# Minibinder variants against a Bacteroidota plasmid stabilization system protein

The target was a plasmid stabilization system protein from Bacteroidota.

Target sequence: MNYTRIVKPEAELDILRSAQWYERKQQDLGLRFLDEVEEKLDLITSNPLHYQVRYNTIRFSLIKHFPYAIHFIVEDKNVVVLAVLGTREDPDKWQ

Starting binder: RLSEEAKEIVSEIERKLKSGEMTKEEAFEFFLNTKDREVTYILAVIFARFGIPLDESEYIRER

All structures here were modeled, so every effect on binding is a prediction and none is a measurement.

## Helix 3 and the flanking loops

If tested, Leu2Pro + Glu38Pro + Arg49Glu + Leu54Asn would be expected to come out behind the starting design, the first baseline. Binder Leu2 had lain against target Leu34, Asp35 and Glu38, and binder Leu54 against target Leu16; neither replacement kept a stable contact. Binder Arg49 had formed salt bridges with target Glu23 and Asp28. The binder now docked differently, with its Glu49 by target Val74 and Asp76 and its Pro38 on target Trp94. Reversing a complementary charge and putting proline into a helix were both plausible causes.

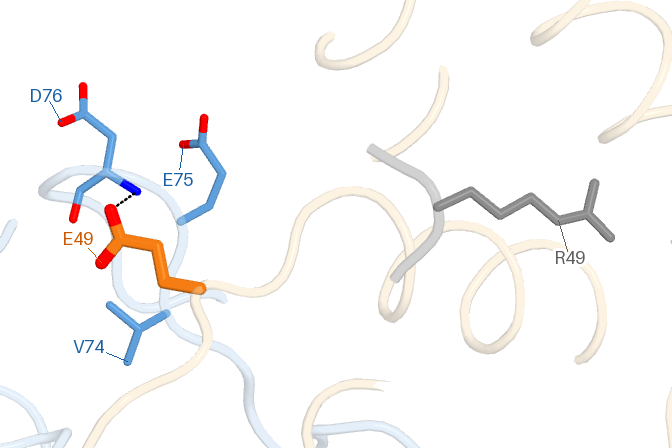
Arg49Glu near target Val74, Glu75 and Asp76, with the old binder laid onto the new pose, the old side chain gray, the new one orange and target residues blue. Dashes in these pictures mark polar contacts in a single prediction; the text follows the consensus of the predictions, so the two can differ.

The Tyr41Ala + Ala48Val + Tyr59Phe + Ile60Leu variant was a stronger predicted binder than the baseline and replaced it. Binder Tyr41 had hydrogen-bonded to target Glu12 and covered Ile15, Leu16 and Leu34, whereas alanine only grazed Leu34. Binder Phe59 also gave up a hydrogen bond to target Glu12, which gained a salt bridge with binder Arg37. Binder Val48 extended its position's reach to target Arg24, and binder Leu60 added target Pro9 and Glu12. Removing a bulky ring may have let the helices settle differently, though no single substitution could be credited.

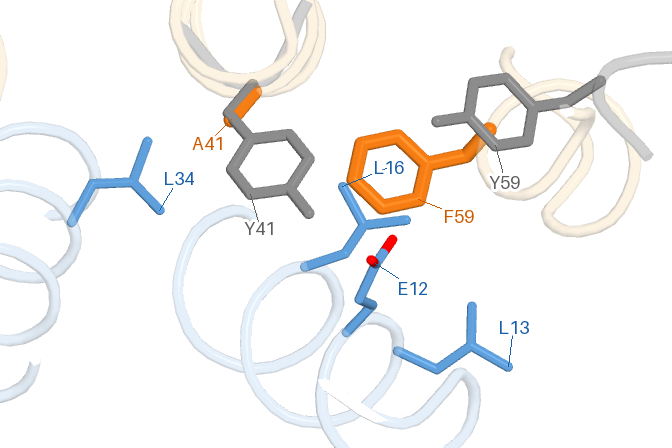
Tyr59Phe and Tyr41Ala with target Glu12, Leu13, Leu16 and Leu34, the old binder laid onto the new pose.

## Helix 4 and its neighbors

The Leu54Glu + Glu56Ile variant was predicted to bind far less avidly than the baseline. Binder position 54 had no stable contact before or after. Binder Ile56 still rested on target Leu13, but it could not form the salt bridge that Glu56 had made with target Arg17. That lost charge pair was the most visible explanation, although a new carboxylate at 54 may also have been costly.

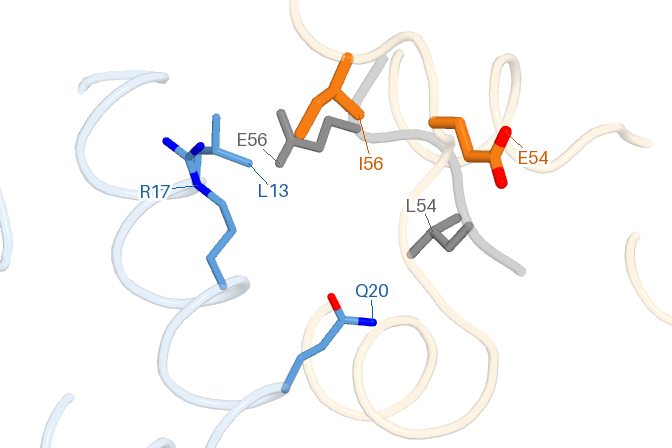
Glu56Ile and Leu54Glu with target Leu13, Arg17 and Gln20.

The modeled effect of Glu38Gln + Phe59Tyr was to strengthen binding, and both were carried forward. Binder Glu38 had sat near the target's own Glu38, one negative charge facing another. Glutamine, similar in size but neutral, packed against that target residue and hydrogen-bonded to it. Binder Tyr59 regained its hydrogen bond to target Glu12 and its contact with Leu13. Trading repulsion for a hydrogen bond probably helped, but was not tested alone.

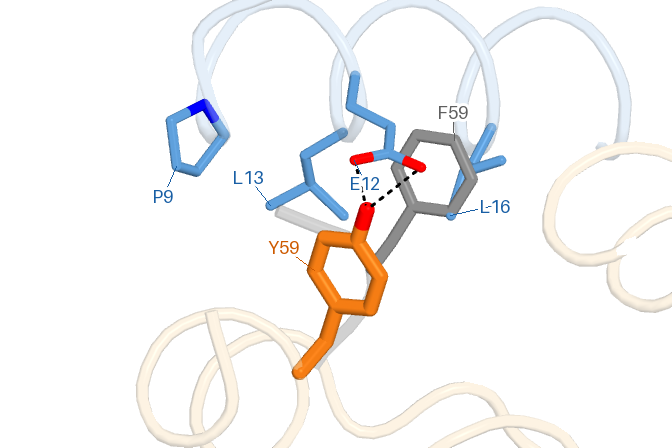
Phe59Tyr with target Pro9, Glu12, Leu13 and Leu16, the old binder laid onto the new pose.

In a test, Tyr59Phe + Glu62Ser would be expected to finish ahead of that baseline, so it became the new one. Binder Phe59 lost the hydrogen bond but kept the ring against target Glu12, Leu13 and Leu16, suggesting that the hydroxyl was dispensable. Neither glutamate nor serine at binder position 62 held a contact. The contacts did not explain the gain, though shedding negative charge might suit this acidic face of the target.

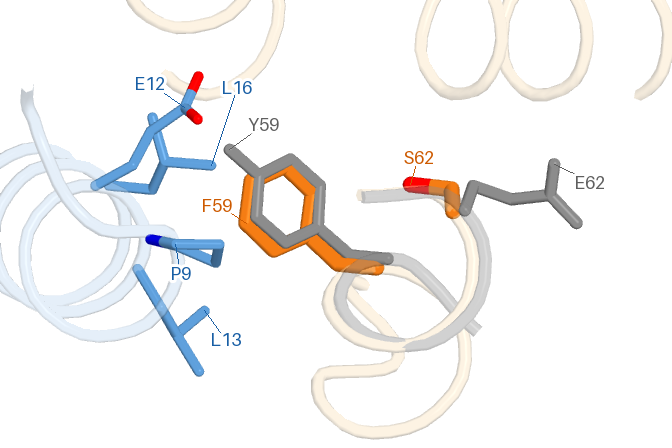
Tyr59Phe and Glu62Ser with target Pro9, Glu12, Leu13 and Leu16.

## The N-terminal loop and its surroundings

The Arg1Gly + Ser11Ala variant was about the same as the baseline in predicted binding and was not kept. Binder Gly1 lost arginine's salt bridge with target Asp35 but retained the backbone hydrogen bond to target Asp42. Binder position 11, in helix 1, had no lasting contact in either form. A salt bridge at a flexible, exposed chain end may have been worth little.

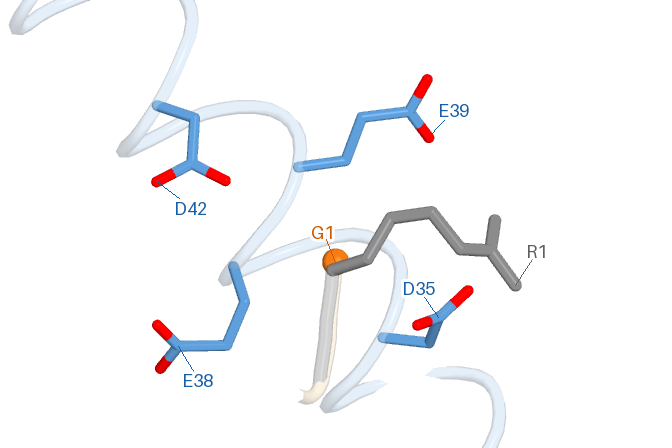
Arg1Gly with target Asp35, Glu38, Glu39 and Asp42.

The Arg1Ala + Arg49Tyr variant was expected to bind about as well as the baseline, which stayed in place. Binder Ala1 only brushed the acidic target residues from Asp35 to Asp42. Binder Tyr49 exchanged the salt bridges with target Glu23 and Asp28 for packing and a hydrogen bond with Glu23, while binder Leu54 picked up target Leu13 and Leu16. Together these contacts may have made up for the lost charges.

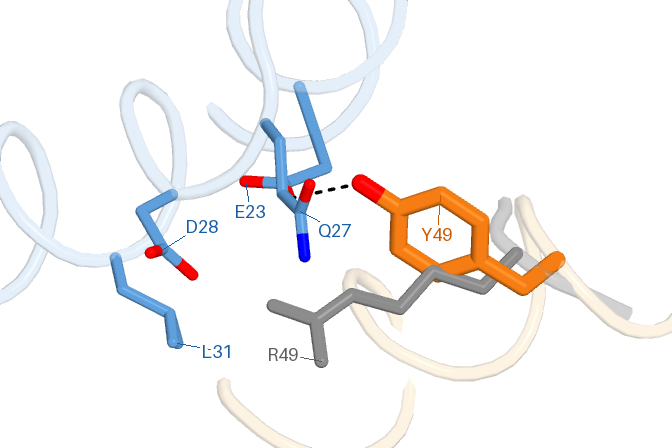
Arg49Tyr with target Glu23, Gln27, Asp28 and Leu31.

What Leu2Val + Thr40Arg did to predicted binding was leave it essentially unchanged, and neither was adopted. Binder Val2 no longer reached target Glu38, but stayed on Leu34 and Asp35 and kept the backbone hydrogen bond to Asp35. A smaller hydrophobic side chain seemed sufficient there. Binder Arg40 gave up threonine's contact with target Leu16 for a salt bridge to Glu12. Binder Arg63 lost its own bridge to that glutamate, so one charge pair may simply have replaced another.

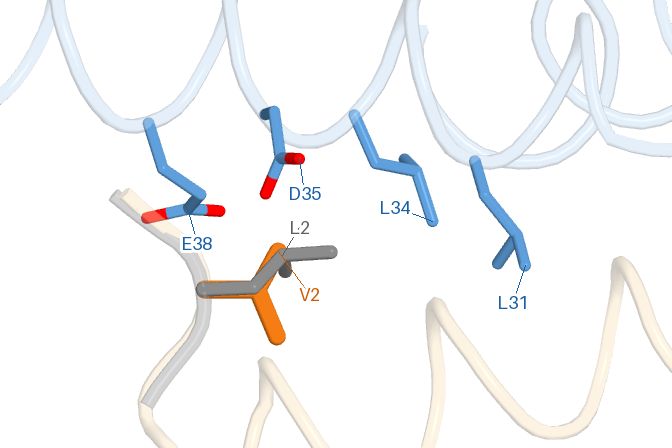
Leu2Val with target Leu31, Leu34, Asp35 and Glu38.

Put to a test, Leu2Lys + Arg49Ile would be expected to trail the baseline. Despite the acidic target residues nearby, binder Lys2 held none of leucine's contacts, and the backbone bond from binder Arg1 to target Asp42 disappeared too. Binder Ile49, with no polar group to offer target Glu23 or Asp28, also found no stable partner. Either loss could have accounted for the decline.

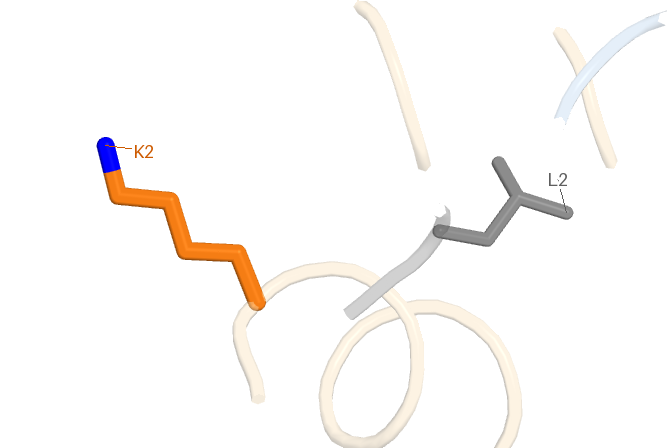
Leu2Lys, with the old binder laid onto the new pose and no target residue close enough to be drawn.

The Leu2Gln + Ala44Val variant was a weaker predicted binder than the baseline. Binder Val44 kept alanine's contact with target Leu16 and its backbone hydrogen bond to Gln20, and added packing on Gln20. Binder Gln2, like lysine, let go of the target, and binder Arg1 again lost target Asp42. This suggested that a hydrophobic residue at position 2 anchored the loop, although a cost from valine could not be excluded.

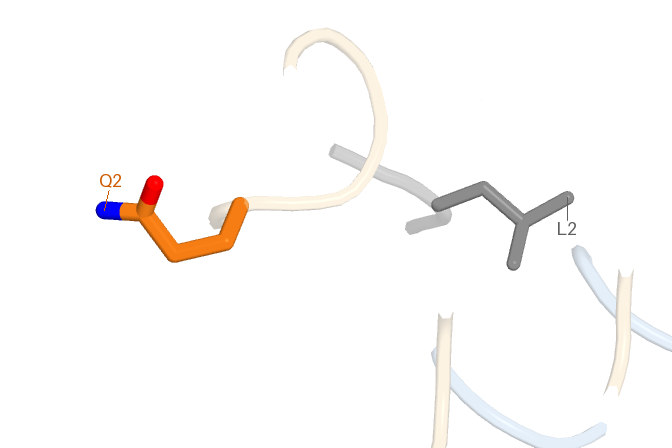
Leu2Gln, with the old binder laid onto the new pose and no target residue near enough to show.

## The target's Leu13 and Leu16 patch

The Glu56Tyr + Phe59Met variant was predicted to bind less avidly than the baseline. Binder Tyr56 spread across target Leu13, Arg17 and Gln20 and hydrogen-bonded to Gln20, but gave up the salt bridge with Arg17. Binder Met59 reached only target Leu16, where phenylalanine had also covered Glu12 and Leu13. The new contacts apparently did not repay the loss of the charge pair, the flat ring, or both.

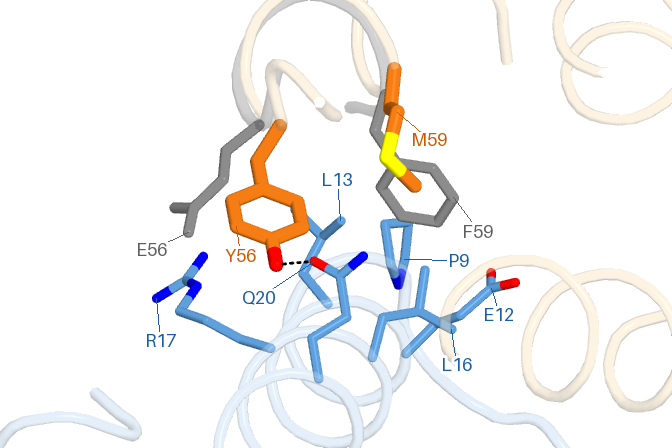
Glu56Tyr and Phe59Met with target Pro9, Glu12, Leu13, Leu16, Arg17 and Gln20.

The computed effect of Leu54Lys + Phe59Leu was to weaken binding relative to the baseline. Binder Lys54 lost leucine's contact with target Gln20, and binder Leu59 kept none of the ring's contacts. Binder Leu60 and Arg63 also came away from target Pro9. Hydrophobicity alone seemed insufficient at position 59, where a ring may have helped seat the end of helix 4.

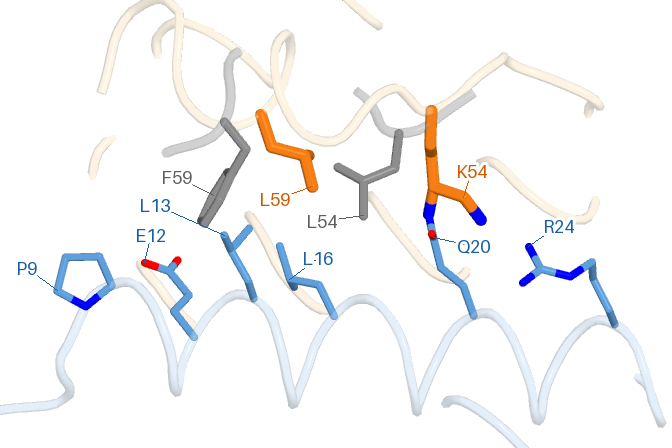
Phe59Leu and Leu54Lys with target Pro9, Glu12, Leu13, Leu16, Gln20 and Arg24.

## The central helix and the chain ends

If tested, Phe31Tyr + Arg37Tyr + Ala41Ile + Arg49Asn would be expected to fall far behind the baseline. Binder Tyr31 lost phenylalanine's contact with target Leu16. Binder Tyr37 only skimmed target Glu12, where arginine had packed on Val7 and Glu12 and paired with Glu38. Binder Asn49 replaced its salt bridges with packing and a hydrogen bond to target Glu23. Binder Ile41 gained target Leu16, but binder Ala44 lost it and binder Gln38 lost target Glu38. Added bulk may have shifted helix 3, though the causes could not be separated.

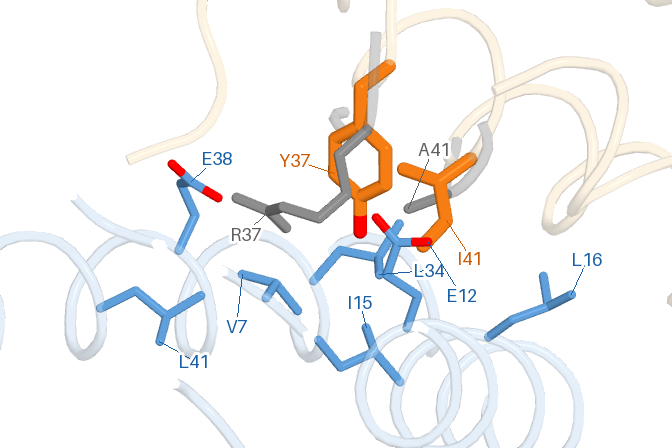
Arg37Tyr and Ala41Ile with target Val7, Glu12, Ile15, Leu16, Leu34, Glu38 and Leu41.

The Arg1Glu + Val45Phe variant was a far weaker predicted binder than the baseline, and its model gave no reliable placement on the target. Binder Val45 had nestled among target Ala19, Glu23, Gly30, Leu31 and Leu34, a site probably too tight for phenylalanine. Binder Glu1 also put negative charge where arginine had met target Asp35 and Asp42. Without a dependable pose, both explanations remained tentative.

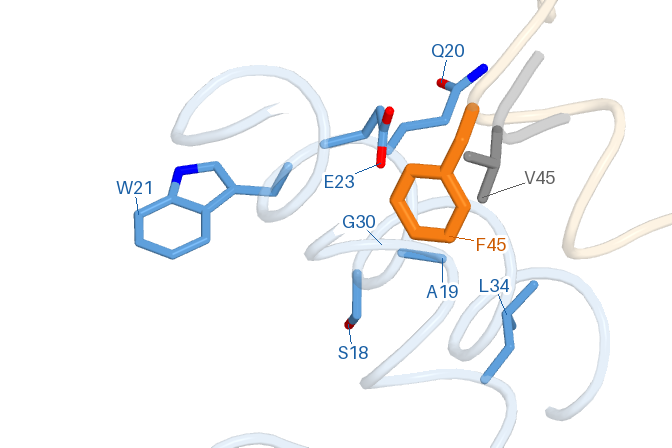
Val45Phe laid onto the earlier design's pose, with target Ser18, Ala19, Gln20, Trp21, Glu23, Gly30 and Leu34.

The Leu2Pro + Phe31Trp + Leu60Ile + Arg63Val variant was expected to bind much less avidly than the baseline. Binder Pro2, which has no backbone NH, lost both the packing and the hydrogen bond at target Asp35. Binder Trp31 left target Leu16, and binder Ile60 kept target Leu13 but not Pro9. Binder Val63 lost arginine's contact with target Pro9 and its salt bridge to Glu12. Loosening both ends at once could explain the size of the drop.

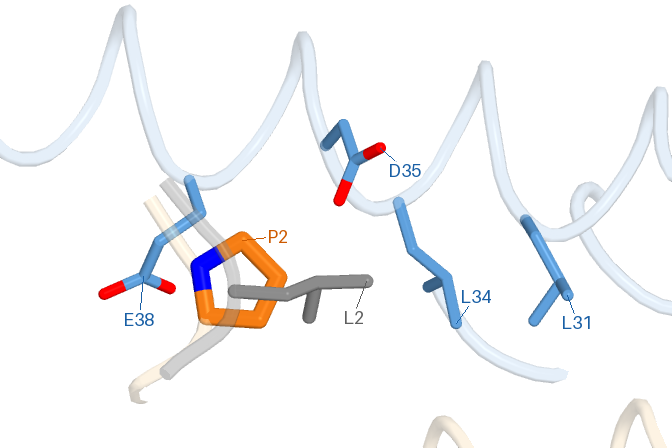
Leu2Pro with target Leu31, Leu34, Asp35 and Glu38.

What Arg1Val + Gln38Lys + Arg49Leu + Leu54Met did to modeled binding was weaken it sharply against the baseline. Binder Val1 only grazed target Asp35, and neighboring Leu2 slipped off target Leu34 and Asp35. Binder Lys38 touched target Glu38 but, despite the opposite charge, formed no salt bridge and lost glutamine's hydrogen bond. Binder Leu49 lost the charge pairs with target Glu23 and Asp28, while binder Met54 moved from target Gln20 to Leu16. The damage probably had several sources.

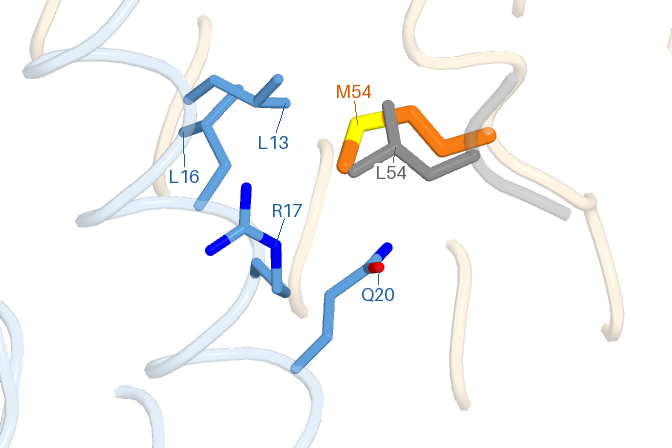
Leu54Met with target Leu13, Leu16, Arg17 and Gln20.

## The target's Glu12 region

In a test, Phe59Lys + Leu60Ile would be expected to come out behind the baseline. Binder Lys59 held no stable contact, even with target Glu12, which the ring had touched. Binder Ile60 kept target Leu13 and traded Pro9 for Leu16, while binder Phe31 and Ala44 lost that leucine. A flexible, charged side chain seemed a poor cover for the target's leucine patch.

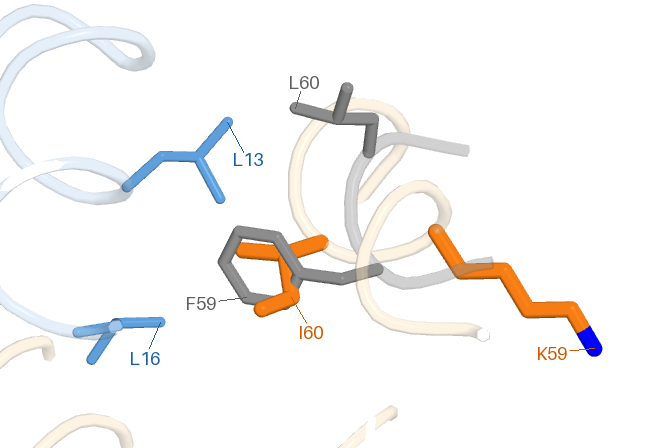
Leu60Ile and Phe59Lys with target Leu13 and Leu16, the old binder laid onto the new pose.

The Arg1Gln + Arg37Met variant was no different from the baseline in predicted binding and was not kept. Binder Gln1 made only glancing contact with the target's acidic residues. Binder Met37 preserved the packing on target Val7 and Glu12, losing both the salt bridge to target Glu38 and the like-charge encounter with target Arg5. Those electrostatic changes may have roughly canceled.

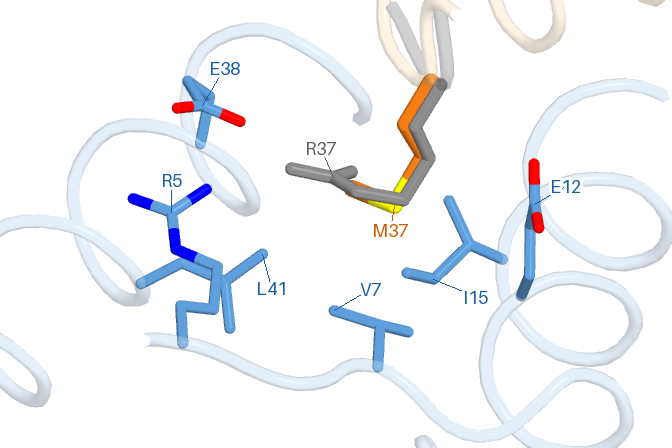
Arg37Met with target Arg5, Val7, Glu12, Ile15, Glu38 and Leu41.

## The whole interface

The best design was the baseline established by Tyr59Phe + Glu62Ser. Relative to the start, it carried Glu38Gln + Tyr41Ala + Ala48Val + Tyr59Phe + Ile60Leu + Glu62Ser. It was predicted to bind far better, with a confidently modeled interface.

Final binder: RLSEEAKEIVSEIERKLKSGEMTKEEAFEFFLNTKDRQVTAILAVIFVRFGIPLDESEFLRSR

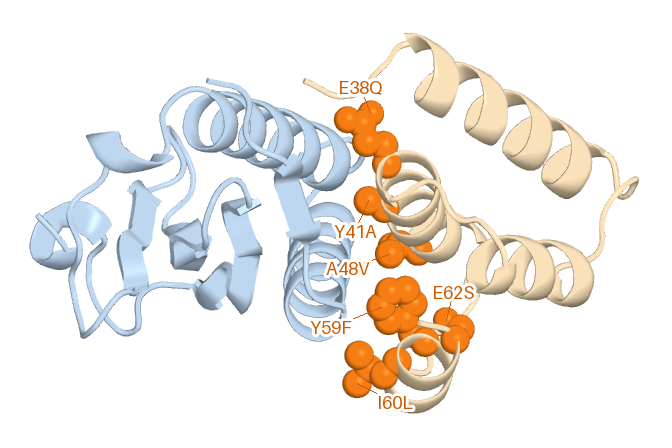
The final complex, with the target pale blue, the binder pale orange and side chains that differ from the start as orange spheres.

The predictions favored compact hydrophobic residues along binder helix 3: Ala41 by target Leu34, Ala44 on Leu16, Val45 between Ala19 and Leu31, and Val48 by Gln20 and Arg24. On helix 4 they favored an aromatic ring at 59 and leucine at 60, covering the target from Pro9 to Leu16. Leucine or valine at binder position 2 held the loop against target Leu34 and Asp35.

Around that core, the models favored binder Glu56 opposite target Arg17, neutral Gln38 opposite target Glu38, and arginine or tyrosine at 49 opposite target Glu23. The positive charges at binder positions 1 and 37 appeared dispensable. Since substitutions were always combined, the cautions were inferences: avoid proline or polar residues at 2, a large ring at 45, acidic or aliphatic residues at 49, loss of the carboxylate at 56, and nonaromatic side chains at 59.